Scientist: The target is a response regulatory domain-containing protein from Azospirillum: MTVTLTIQDYSILVIEPHTQVCDALRIILNSWGFRVLAVNSIRSAECQMLSNNFTPNLIIVDLPLPYIENELSFIDDVSKFLTQSDLVVPVIAMTGNSDDHCRTAVEQMGWTYLLKPFPASAIFSALTAISYWRVH

The starting design is a 93-residue minibinder: SEEDDEKIRRMVRARVTEWFEEIMKDIEAGDDDADELKEKVRRYFERNSPEIIDAIFEAAKKYKERGATDDEVESVIREELWRKAVVLMFIVQ

Predicted starting complex, target first:
Amino acid sequence: MTVTLTIQDYSILVIEPHTQVCDALRIILNSWGFRVLAVNSIRSAECQMLSNNFTPNLIIVDLPLPYIENELSFIDDVSKFLTQSDLVVPVIAMTGNSDDHCRTAVEQMGWTYLLKPFPASAIFSALTAISYWRVH
Amino acid sequence: SEEDDEKIRRMVRARVTEWFEEIMKDIEAGDDDADELKEKVRRYFERNSPEIIDAIFEAAKKYKERGATDDEVESVIREELWRKAVVLMFIVQ
Repeated sequence: MTVTLTIQDYSILVIEPHTQVCDALRIILNSWGFRVLAVNSIRSAECQMLSNNFTPNLIIVDLPLPYIENELSFIDDVSKFLTQSDLVVPVIAMTGNSDDHCRTAVEQMGWTYLLKPFPASAIFSALTAISYWRVH
Repeated sequence: SEEDDEKIRRMVRARVTEWFEEIMKDIEAGDDDADELKEKVRRYFERNSPEIIDAIFEAAKKYKERGATDDEVESVIREELWRKAVVLMFIVQ
């Protein structure tokens, strides 16, 4: 069944390890009217979704840099999280990694690739292109 | 090396310039109060860009010294610049 949502009914999960960026994203998305759960890890997402009875319509994730952590392994971790949480929702992946193999891996998952840095309007445009919702 | 340092500095300056121009385009598309907001952003950039550039350069240099490839250095520059850019998200929004 396809349902048209308003912004106030549209829920976004943000998984972003950097606290300042995570808080900034939460504030910006809230200012646009979305319901937001912003967390620093997949494990925190699992715990807080349960605690808050939160079911996202879309997920924004930060991909690690390849020097620090294998981004393909993290993409797999996110995919497993979606399956375990019974979520069939769009994913926007934010990364500083401009390498073609990173972009291809993200897009092969059917996710949206956003190359850092980008303006806030790029997030809004990605949300608009992906989702069915209406502004009140 | 000095050659490596100069290359990294060029990469940082290029990304910072690109970011500034993208923000200015984004403000212009927004219409109302564009001139006032553009001046706020320009003033922020003028006051803070030397420190921002130096901080990003030092981070990127550390990675290069530890054997990072040019692509990995580029990714570090983008990540660090993004963290600085979060401030402007508050100003623009």

How does it sit?

Colleague: All structures and binding effects here are computed, and none are measured. The binder leads with helix 3. Its E72 lies against target Y67, R78 hydrogen-bonds to the backbone of target K116, and E79 forms a salt bridge with that lysine. Binder W82 rests on target V21 and K116 through F118, while V86, M89 and F90 cover a hydrophobic patch around target A24, I27 and I28. From helix 1, W19, I23 and D26 meet target P117, P119 and S121.

Scientist: Each round mutates the incumbent, the best design so far. Which way does R78Q+Q93L move binding?

Colleague: Sharply downward, by prediction. Binder R78 lay along target G96 and L115 through P117, and Q93 touched target I28. The variant cannot be placed reliably, so its contacts offer no explanation, though glutamine lacks arginine's reach and charge.

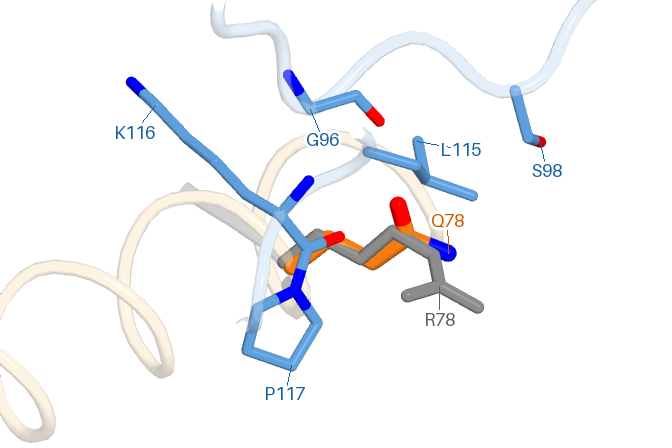
R78Q near target G96, L115, K116 and P117, with the old side chain gray, the new one orange and target residues blue. These views use one predicted model apiece and draw its polar contacts as dashes; only those that persist from model to model count as bonds in the text.

Scientist: Which binds more tightly, D26Y+R83K or the incumbent?

Colleague: The incumbent is predicted to. Tyrosine touches target S121 but gives up aspartate's hydrogen bond there and its contact with target P119. Binder K83 still meets target H18, so position 26 is the likelier, though unproven, cause.

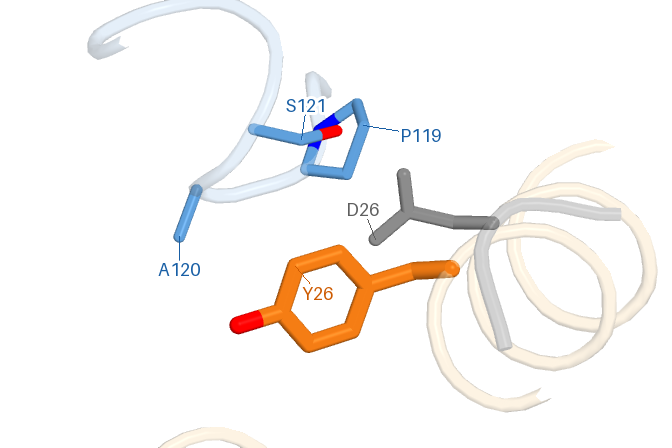
D26Y beside target P119, A120 and S121.

Scientist: Suppose I say R83L+F90W impairs recognition. True?

Colleague: True in the prediction. Leucine keeps the contact with target H18, but tryptophan shifts from target A24 and I27 to L25, I28 and A120. Binder V86 and M89 each lose a contact, suggesting that the larger ring crowds its neighbors.

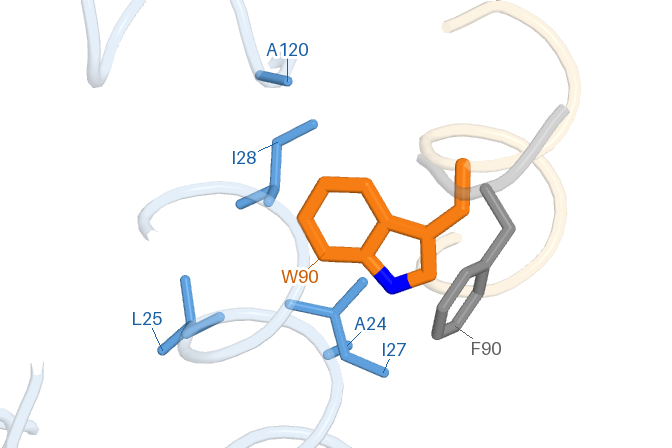
F90W among target A24, L25, I27, I28 and A120.

Scientist: True or false: W19D+R78F costs some binding.

Colleague: True, with a large predicted loss and no dependable pose. Both original residues touched target P117. Aspartate is a poor substitute for a ring against proline, and phenylalanine cannot donate arginine's hydrogen bond, so either could matter.

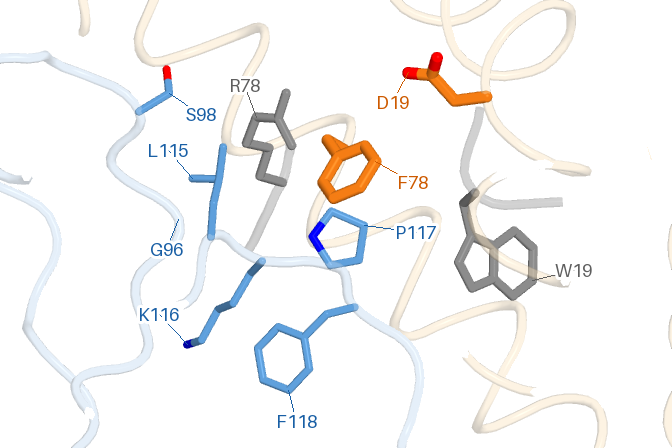
W19D+R78F laid onto the incumbent's pose, near target G96 and L115 through F118.

Scientist: If the incumbent acquires R78Y+W82Q, where does binding go?

Colleague: Far downward, most likely. The model finds no convincing placement. Both original residues rested on target K116 and P117, and glutamine probably cannot replace tryptophan's broad cover of target V21 and F118.

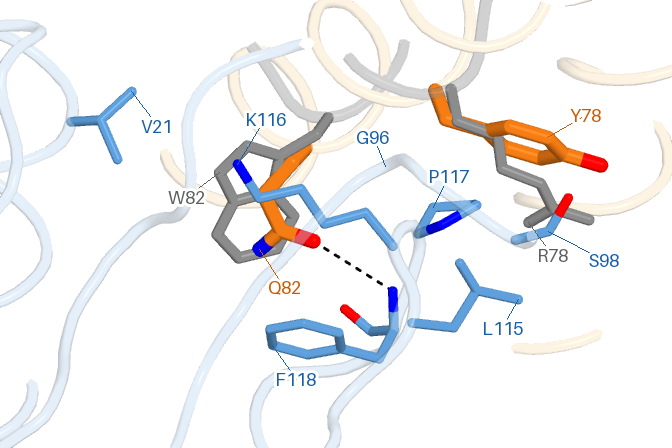
R78Y+W82Q near target V21, G96 and L115 through F118.

Scientist: What is the direction for E74S+E79R?

Colleague: Predicted binding deteriorates. Binder E74 only grazed target S98, and serine makes no lasting contact. Arginine at 79 still touches target L65 and K116, but replaces the salt bridge with two neighboring positive charges, a plausible penalty.

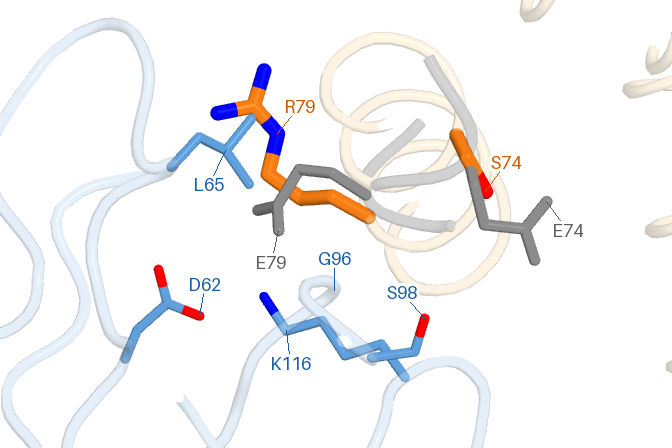
E74S+E79R near target D62, L65, S98 and K116.

Scientist: Is E72P+E79H or the incumbent the tighter binder?

Colleague: The incumbent, by a wide computed margin. The variant's position is too uncertain to read contacts. Proline might distort helix 3 where it meets target Y67, and histidine lacks the negative charge that paired with target K116.

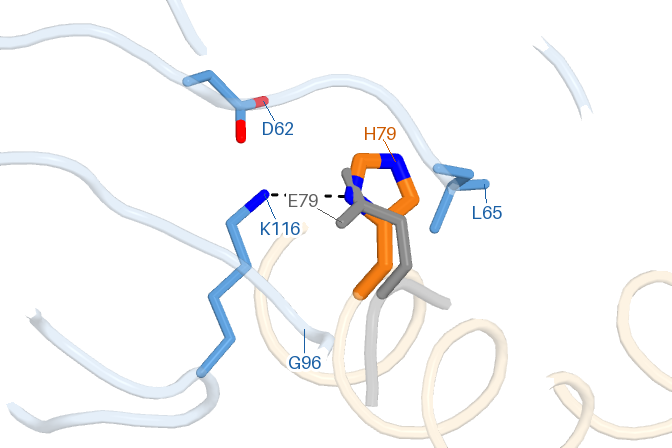
E79H near target D62, L65, G96 and K116.

Scientist: Would it be true to say D26A+E79S impairs recognition?

Colleague: Yes, as modelled. Alanine stays on target P119 but cannot hydrogen-bond to S121, and serine only brushes target L65 and K116. New contacts from binder Y63 and R66 apparently do not make up for the missing polar interactions.

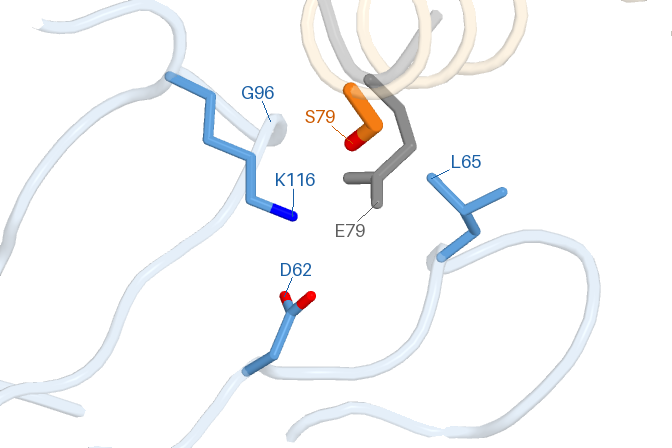
E79S near target D62, L65, G96 and K116.

Scientist: E79K+R83L loses binding: true or false?

Colleague: True, and the expected loss is large, with no trustworthy pose. Lysine would put a positive charge beside target K116, while leucine removes a polar partner for target H18. Their effects cannot be separated.

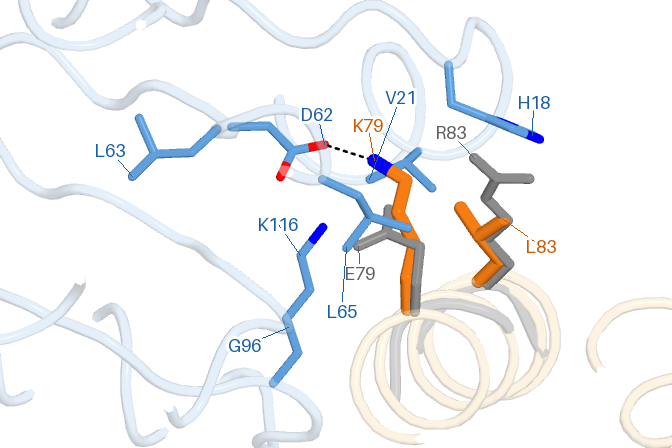
E79K+R83L near target H18, D62, L65 and K116.

Scientist: Imagine the incumbent with R78E+Q93R. Where does binding move?

Colleague: Steeply down, the prediction says, again without a settled pose. Glutamate cannot donate a hydrogen bond to the backbone of target K116, and arginine brings charge near hydrophobic target I28. Both explanations are inferences.

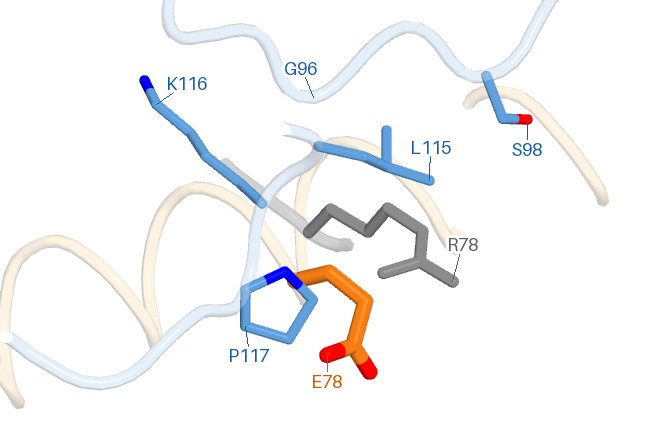
R78E near target G96, L115, K116 and P117.

Scientist: How does binding change with D71K+F90L?

Colleague: It improves greatly in the prediction. Binder D71 had no stable contact, whereas lysine hydrogen-bonds to target S98 and reaches D99, whose negative charge should suit it. Leucine keeps target A24 and I27 and adds I28, perhaps fitting that patch better than a rigid ring. Neither can take sole credit, and both carry forward in the new incumbent.

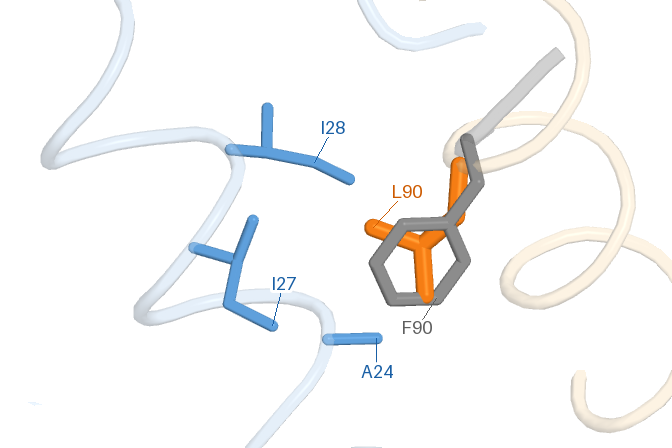
F90L against target A24, I27 and I28.

Scientist: Compare D26E+E79Y with that incumbent. Which binds more tightly?

Colleague: The incumbent, and by far, according to the model. Glutamate preserves the hydrogen bond to target S121. Tyrosine lies against target L65 and K116 but forms no salt bridge, making it the stronger suspect.

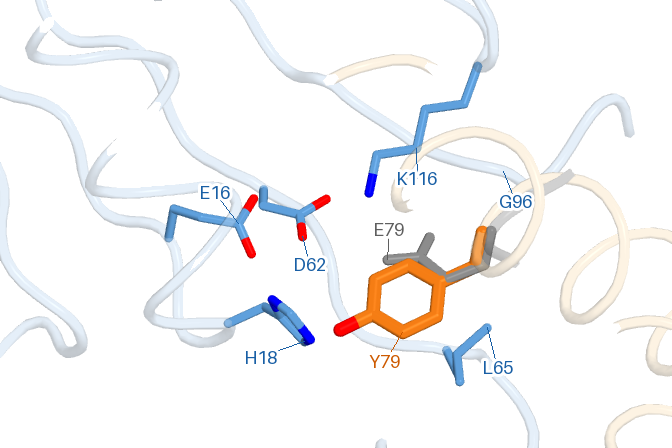
E79Y near target D62, L65, G96 and K116.

Scientist: My claim is that E22A+R78K impairs recognition. Does it hold?

Colleague: It holds, with a severe predicted impairment. Alanine drops a faint contact with target P117. Lysine touches only P117, losing arginine's backbone hydrogen bond, and binder K71 lets go of target S98 and D99. Positive charge alone seems insufficient at 78.

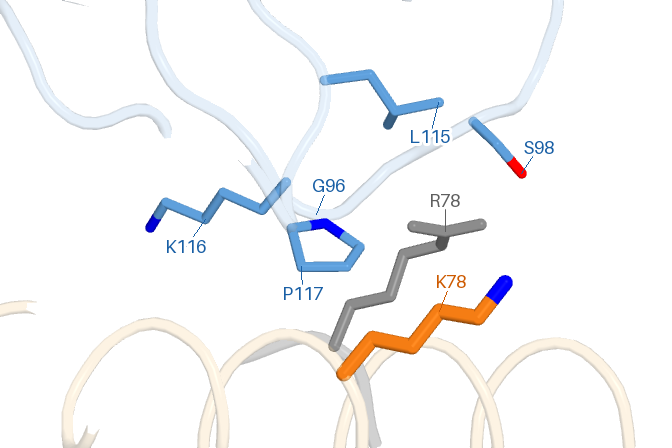
R78K near target G96, L115, K116 and P117.

Scientist: True or false: E72F+L90Y gives up some binding.

Colleague: True, computed binding falls. Phenylalanine leaves target Y67 for L65, P66 and E69. Tyrosine gains a hydrogen bond to the backbone of target A24 but loses I28. Binder K71 also loses its bond to target S98, so the new contacts may come at the expense of better ones.

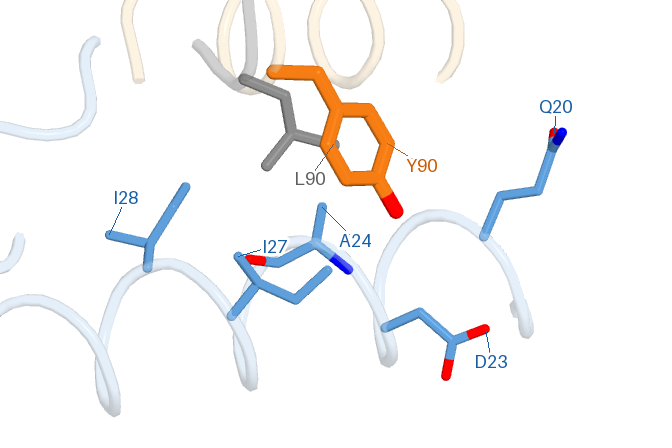
L90Y beside target A24, I27 and I28.

Scientist: And if the incumbent takes on R78Q+W82F?

Colleague: Binding most likely drops a long way. Phenylalanine touches the same target residues as tryptophan, while glutamine retains only target P117 and loses the backbone hydrogen bond. That points toward position 78, although the smaller ring may contribute.

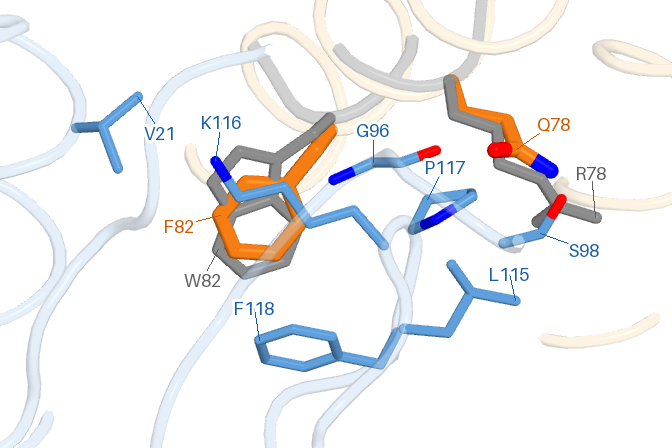
R78Q+W82F near target V21, G96 and L115 through F118.

Scientist: Which direction does S75A+E79D take?

Colleague: Upward: predicted binding improves. Alanine gives up serine's hydrogen bond to the backbone of target G96 and nestles against target P66 and N97. Aspartate keeps the salt bridge with target K116, although it remains near the like charge of target D62. Binder V76 gains target L65 and W82 gains target L25, so the smaller pair may let the helix seat more closely. Both mutations are kept, with their shares unresolved.

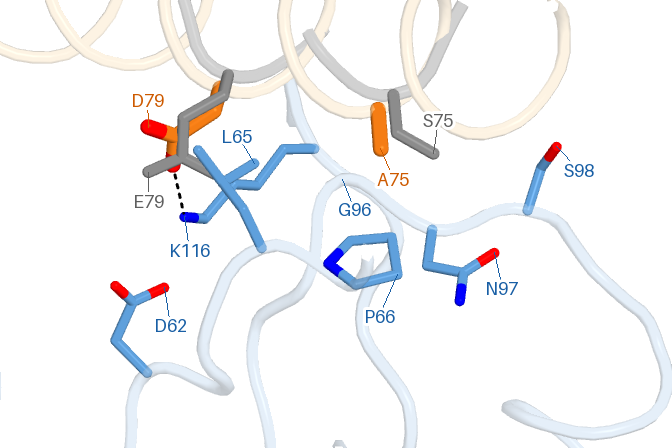
S75A+E79D near target D62, L65, P66, N97 and K116.

Scientist: Which design comes out best overall?

Colleague: The one carrying D71K+S75A+E79D+F90L, predicted to bind far better than the start, with a confidently modelled interface: SEEDDEKIRRMVRARVTEWFEEIMKDIEAGDDDADELKEKVRRYFERNSPEIIDAIFEAAKKYKERGATDKEVEAVIRDELWRKAVVLMLIVQ

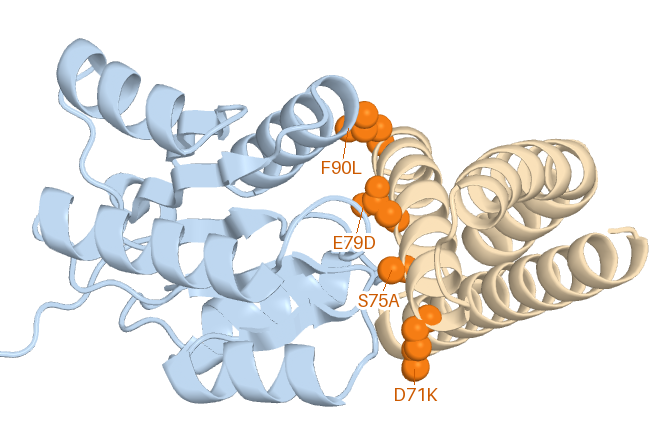
The final complex, with the target pale blue, the binder pale orange and side chains that differ from the start as orange spheres.

Scientist: So what does this target want from a binder?

Colleague: The predictions favor a helix anchored at target K116, with arginine at binder 78 bonding to its backbone and an acid at 79 pairing with its side chain. Every variant that replaces that arginine or removes that acid fares worse, though each carries a second mutation.

Around that anchor, they favor tryptophan at 82 over target V21 and F118, and moderately sized hydrophobic residues at 86, 89 and 90 on the target's A24, I27 and I28 patch. Toward the start of the helix, they favor lysine at 71 reaching target S98 and a small residue at 75 beside target P66. On helix 1, the best design retains W19 against target P117 and D26 bonded to target S121.

They argue against positive charge at 79, bulkier rings at 90 and, more tentatively, proline at 72.